Editing a minibinder against a DUF4926 domain-containing protein

The target is a DUF4926 domain-containing protein from Cyanobacteriota, possibly a single domain of it. Its binding site spans several strands and neighboring loops, mixing aromatic and aliphatic side chains with charged ones.

Target sequence: MSRVSDRPQTAVPSACHIQLAEVMELNDPNQAWQVRSGTVVLCRIVDGVQQCFFTAHAGEVIFGVPTQDSELVAIAIEPATITAIS

The binder has 72 residues and meets this site with two helices.

Starting design: PSEEEELIDEIIRRRFEEEKPEMRRRIQEALRRWEEEGEAGEEEFQEVIRELQRRVAAIFEKAKEEARAELA

Predicted starting complex, target first:
Amino acid sequence: MSRVSDRPQTAVPSACHIQLAEVMELNDPNQAWQVRSGTVVLCRIVDGVQQCFFTAHAGEVIFGVPTQDSELVAIAIEPATITAIS
Amino acid sequence: PSEEEELIDEIIRRRFEEEKPEMRRRIQEALRRWEEEGEAGEEEFQEVIRELQRRVAAIFEKAKEEARAELA
Repeated sequence: MSRVSDRPQTAVPSACHIQLAEVMELNDPNQAWQVRSGTVVLCRIVDGVQQCFFTAHAGEVIFGVPTQDSELVAIAIEPATITAIS
Repeated sequence: PSEEEELIDEIIRRRFEEEKPEMRRRIQEALRRWEEEGEAGEEEFQEVIRELQRRVAAIFEKAKEEARAELA
């Protein structure tokens, strides 16, 4: 769980490296990310049961969606780097 | 998982598959415009994202309504 700046100080990027099987929550409606490398799967978690519905590859954008009775997460199925979009 | 939750999941998968090509196209087009237009493109991109967030939330809610109606 570390964050790395990959640009000169003239910009403020946010990037996360997600290891295999690592889970990232997508419940924050103010967050969007672009997958830079690797692959993540978007899943709803209901009572501890994972129900996956979308696979995001490099180049694709994922975003937070507030949910009422479940958690929305991204799970890396291969090591992934994602970049925050502010 | 309950019968209702399994049906909700199935409906979500179907609706998302139906809408995914258009949502992907809108996101990629907006991102490309952002790269070309700077701040004006950023505002447009953020509006596209907000609209798609509402759309996905609506898919989740509609799936719950449909599952409950089917099982009633």

All structures and outcomes here are computational predictions, and none has been measured. Each mutant is built from, and compared with, the best binder so far, called the working design.

1. What happens when I49K puts a lysine into helix 2? Predicted affinity rises sharply, and the edit is kept. Like the isoleucine, the lysine rests against target F63, but it also hydrogen-bonds to the backbone of target P29. Its hydrocarbon stem and polar tip seem to suit a spot where a ring adjoins a loop. Elsewhere, binder L31 gains contact with target I85, while binder V56 leaves target F63.

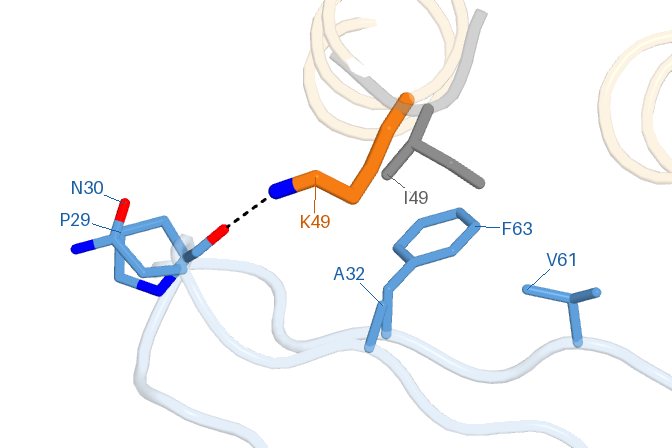
I49K near target P29 and F63, with the old side chain gray, the new one orange and target residues blue. The close-ups each come from a single predicted structure, whose polar contacts are dashed; a bond that most other predictions lack is treated as absent in the text.

2. How does R13I/Q28G/F45D/F60I, spread over both helices, fare? It ranks far lower, with no reliable placement on the target. Previously, binder R13 and F60 touched target F53, binder F45 touched target I85, and binder Q28 bonded to the backbone of target G59. Losing two aromatic rings is plausibly costly, but the four effects cannot be separated.

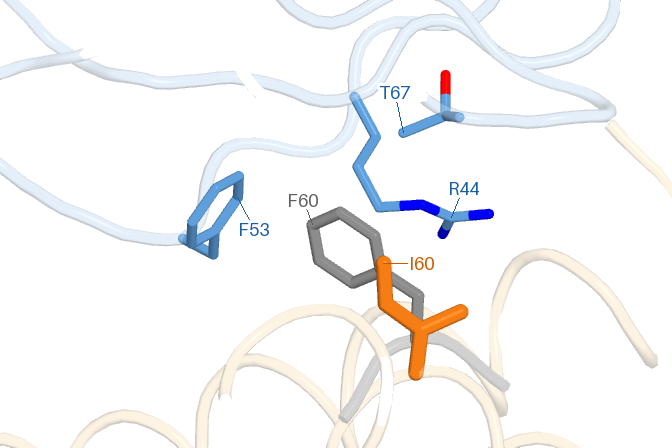
F60I laid onto the earlier pose, beside target R44, F53 and T67.

3. And F60Q alone, in helix 2? The mutant scores far below the working design, and its binding mode becomes uncertain. The phenylalanine lay against target R44, F53 and T67. That patch probably needs a broad nonpolar ring, which flexible, polar glutamine cannot imitate.

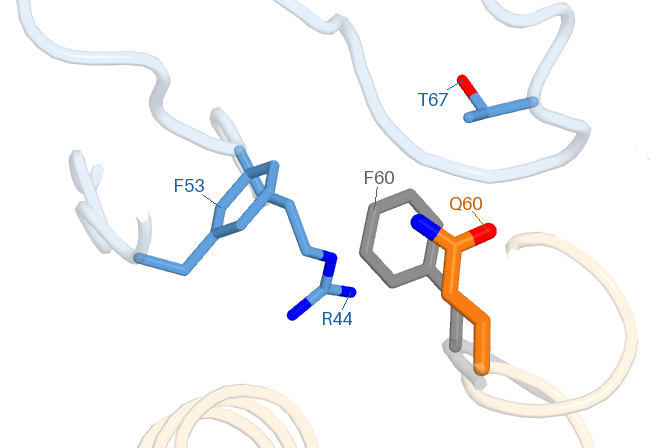
F60Q laid onto the earlier pose, among target R44, F53 and T67.

4. What does a lysine do in helix 1, as I27K? Predicted affinity falls steeply, and no convincing complex forms. The isoleucine made a hydrophobic contact with target V61, so the likely cost is a charge placed where water cannot easily reach it.

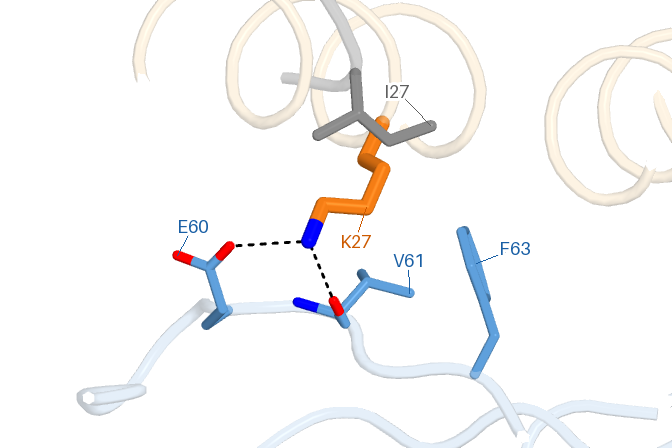
I27K beside target E60, V61 and F63.

5. Where does E5L/R24E/F60S/K64D rank? Far lower, without a dependable pose. Binder E5 had a backbone hydrogen bond with target Q51, and binder R24 and K64 formed salt bridges with target E60 and D69, respectively. Both bridging charges are reversed, though mutant 3 suggests that removing the binder's F60 ring could be enough to explain the fall.

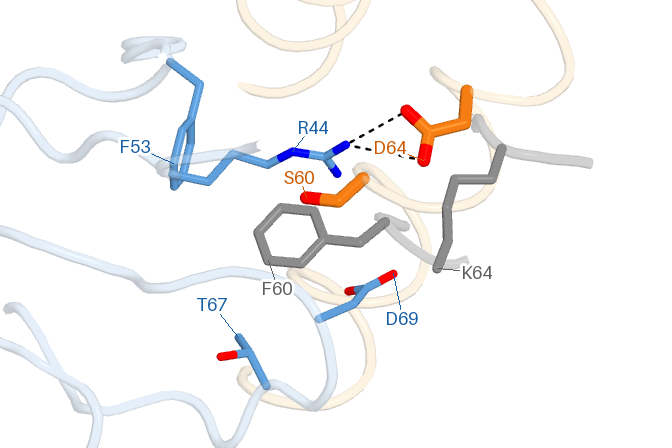
F60S/K64D with target R44, F53, T67 and D69.

6. What follows from D9Y, early in helix 1? Predicted affinity falls a long way, and the binder cannot be placed with confidence. The short aspartate sat against target Q51, where there may be too little room for a tyrosine.

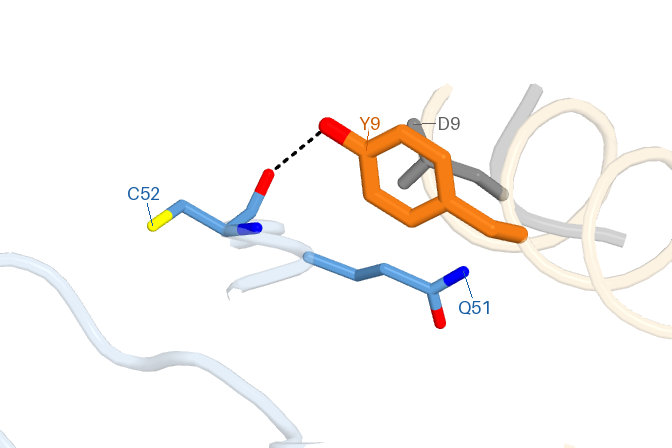
D9Y next to target Q51 and C52.

7. What about E5L/D9N/E10R/Q28K, all in helix 1? It scores about level, so the working design stays. Binder L5 touches target V46 in place of the backbone bond with target Q51, and binder N9 keeps the aspartate's contact. Position 10 has no steady partner before or after. Binder K28 gives up the bond to target G59 and leans on target E60. Gains and losses may be cancelling.

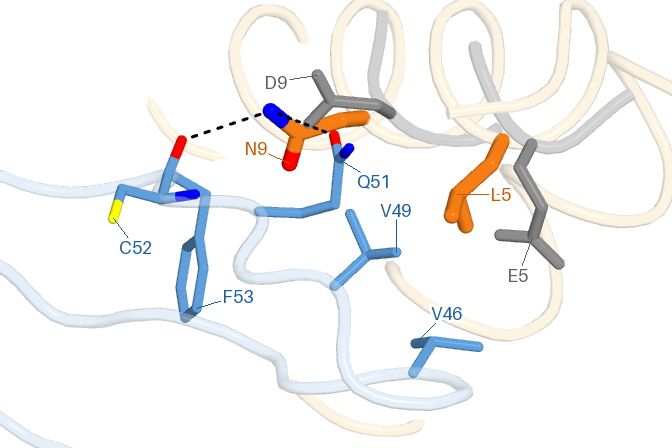
E5L/D9N near target V46, V49 and Q51.

8. What comes of adding a hydroxyl in helix 2, with F45Y? The mutant ranks far lower and has no well-defined docking position. The phenylalanine met target I85, a nonpolar neighbor that offers a hydroxyl no hydrogen bond and perhaps no space.

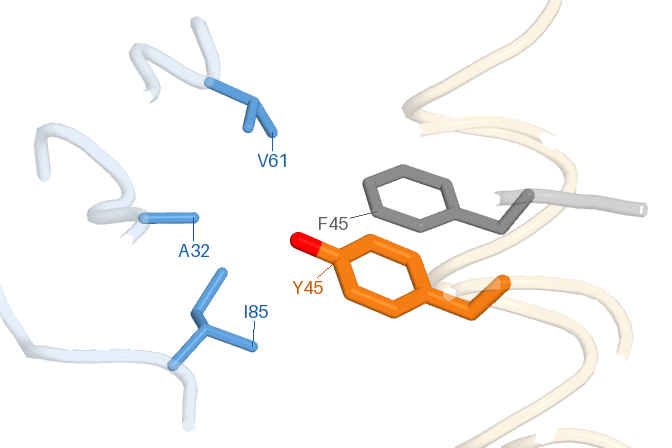
F45Y with target A32, V61 and I85.

9. How does Q53D, midway along helix 2, compare? It scores far below the working design, leaving the complex unresolved. The glutamine hydrogen-bonded to the backbones of target P29 and G64 and touched target F63. Aspartate is shorter and lacks the amide's hydrogen-bond donor, so it probably cannot make those links.

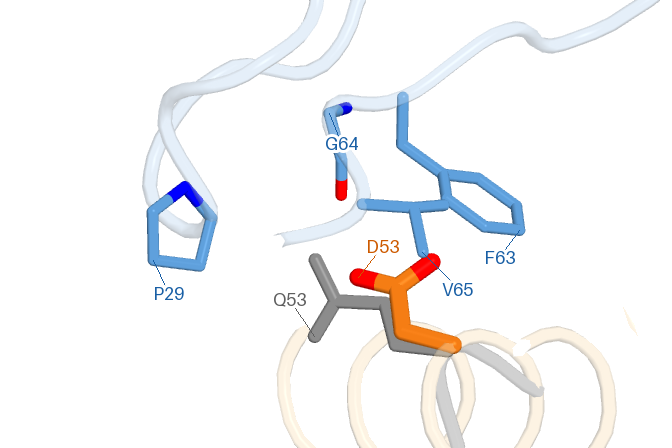
Q53D laid onto the earlier pose, near target P29, F63 and G64.

10. What if R24E alone reverses a charge in helix 1? Predicted affinity hardly moves, and the edit is not kept. The salt bridge to target E60 gives way to two neighboring negative charges, and binder F16 loses contact with target F54. However, binder K20 now pairs with target E60 and bonds to the backbone of target T55, which may compensate.

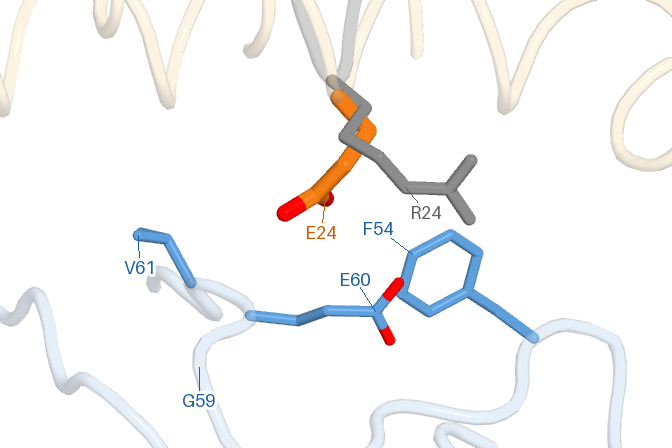
R24E beside target F54 and E60.

11. And Q28K by itself? This mutant ranks lower. The lysine lies against target E60 but lacks the glutamine's hydrogen bond to the backbone of target G59. Being near an opposite charge apparently does not repay that loss, which the accompanying edits in mutant 7 may have masked.

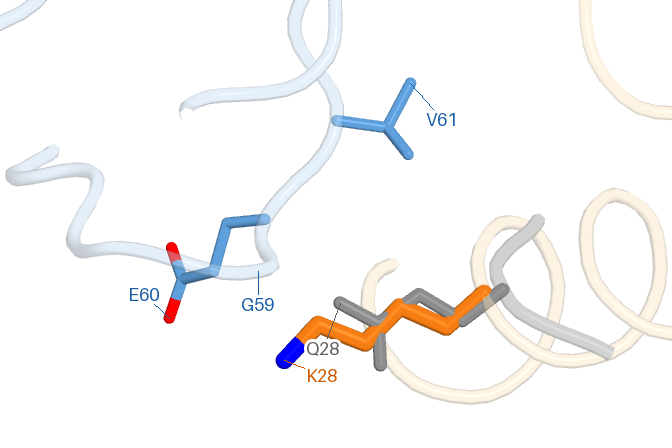
Q28K with target G59, E60 and V61.

12. What does R13F bring to helix 1? Predicted affinity falls. The arginine lay along target F53, whereas the phenylalanine only grazes target C52 and F53. A rigid ring seems to fit here less well than a flexible chain, even though binder D9 gains a salt bridge with target R44.

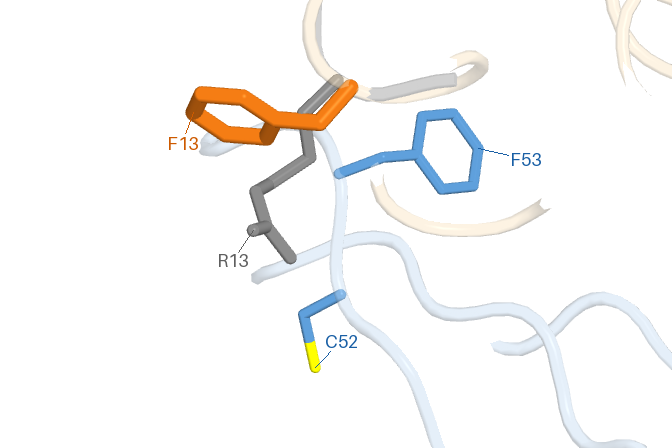
R13F near target C52 and F53.

13. How does W34L, late in helix 1, turn out? It scores above the working design and replaces it. The tryptophan pressed against target I85 and S86, which the leucine merely brushes. The contacts do not explain this gain.

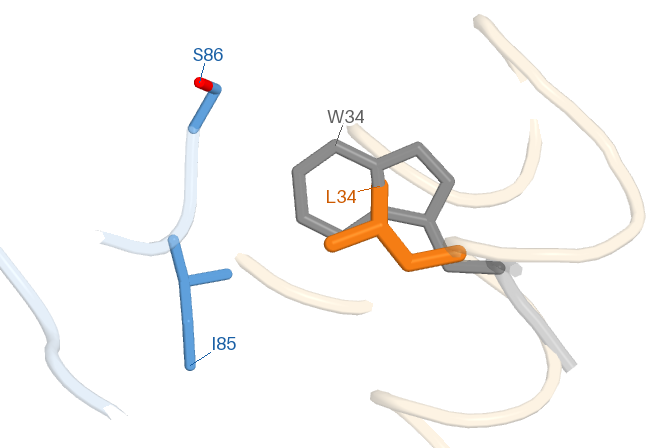
W34L beside target I85 and S86.

14. What is the effect of F16Y, in the middle of helix 1? Predicted affinity falls sharply, and no trustworthy pose emerges. The phenylalanine nestled against target F53 and F54. An added hydroxyl may be awkward beside those rings, at least in this version of the binder.

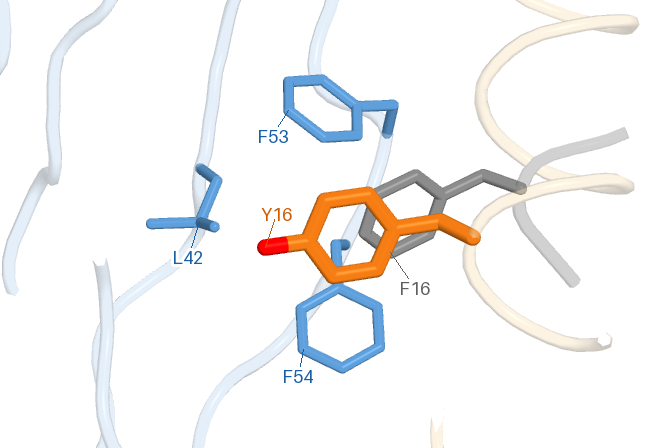
F16Y with target L42, F53 and F54.

15. What if D9G removes a side chain altogether? The mutant ranks higher and becomes the working design. Contact with target Q51 dwindles at this position, while binder P1 reaches target V49, and binder K64 nears the similarly charged target R44. Together with the tyrosine result, this suggests that less bulk lets the start of the helix settle against the target.

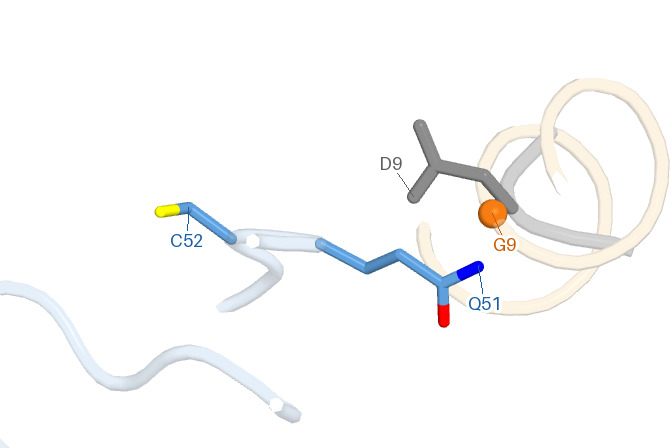
D9G next to target Q51 and C52.

16. Where does E5L/F16Y/L52I/V56T land? Above the working design, and all four edits are carried forward. Binder E5 had by now gained a salt bridge with target R44 and a side-chain bond to target Q51. Leucine gives these up, keeps the backbone bond, and touches target V49 as well as V46, a natural match for a nonpolar residue. Binder Y16 still meets target F53 and F54, and binder I52 and T56 still meet target F63 and V65, respectively. Binder I27 and F45 gain contact with target F63 as binder Q53 loses it. No single edit can take the credit. F16Y, so costly alone, may be accommodated by its companions or by D9G.

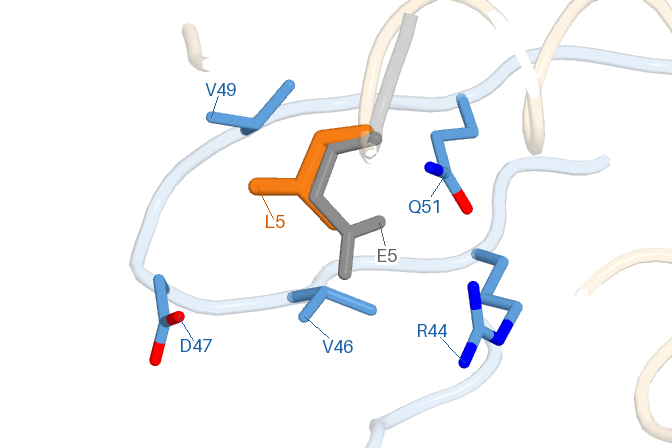
E5L among target R44, V46, V49 and Q51.

17. What does K49W do in helix 2? It ranks far lower and is set aside. The hydrogen bond to target P29 disappears, and the binder shifts, with the tryptophan against target L42, F53, F63 and V65. Binder R13, I27 and L31 lose their respective contacts with target F53, F63 and I85. The large ring appears to find its own niche at the expense of the wider interface.

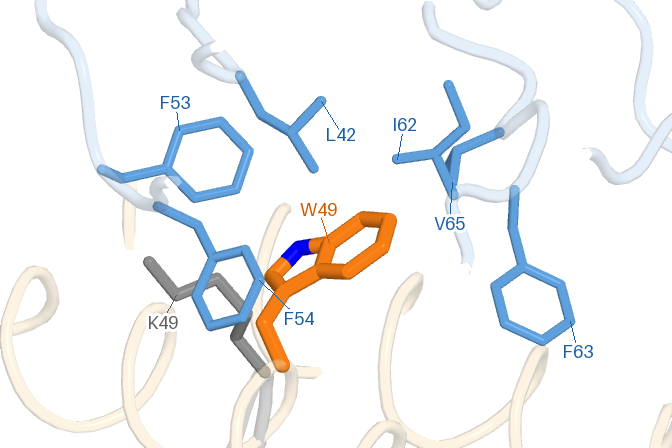
K49W near target L42, F53, F63 and V65, with the old binder laid onto the new pose.

The best design combines E5L/D9G/F16Y/W34L/I49K/L52I/V56T and ranks far higher than the start.

Final design: PSEELELIGEIIRRRYEEEKPEMRRRIQEALRRLEEEGEAGEEEFQEVKREIQRRTAAIFEKAKEEARAELA

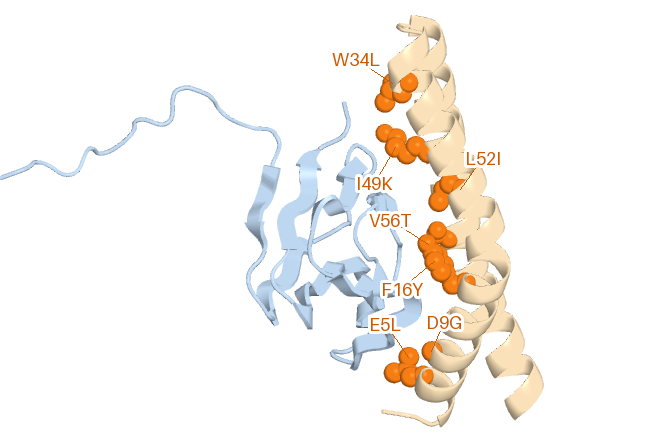
The final complex, with the target pale blue, the binder pale orange and side chains that differ from the start as orange spheres.

So what does this target want? The predictions favor nonpolar cover for its F53, F54, V61, F63 and I85, supplied by phenylalanines at binder positions 45 and 60, isoleucine at 27 and an aromatic ring at 16, where tyrosine depends on context. They also favor long polar side chains that reach the target's backbone, with lysine at binder position 49 and glutamines at 28 and 53. Glycine at 9, arginine at 13 and leucine at 34 are preferred, while the salt bridge from 24 appears replaceable. In the binder, the predictions argue against bulky rings at 9 and 49, lysine at 27, a hydroxyl at 45, aspartate at 53 and loss of the ring at 60.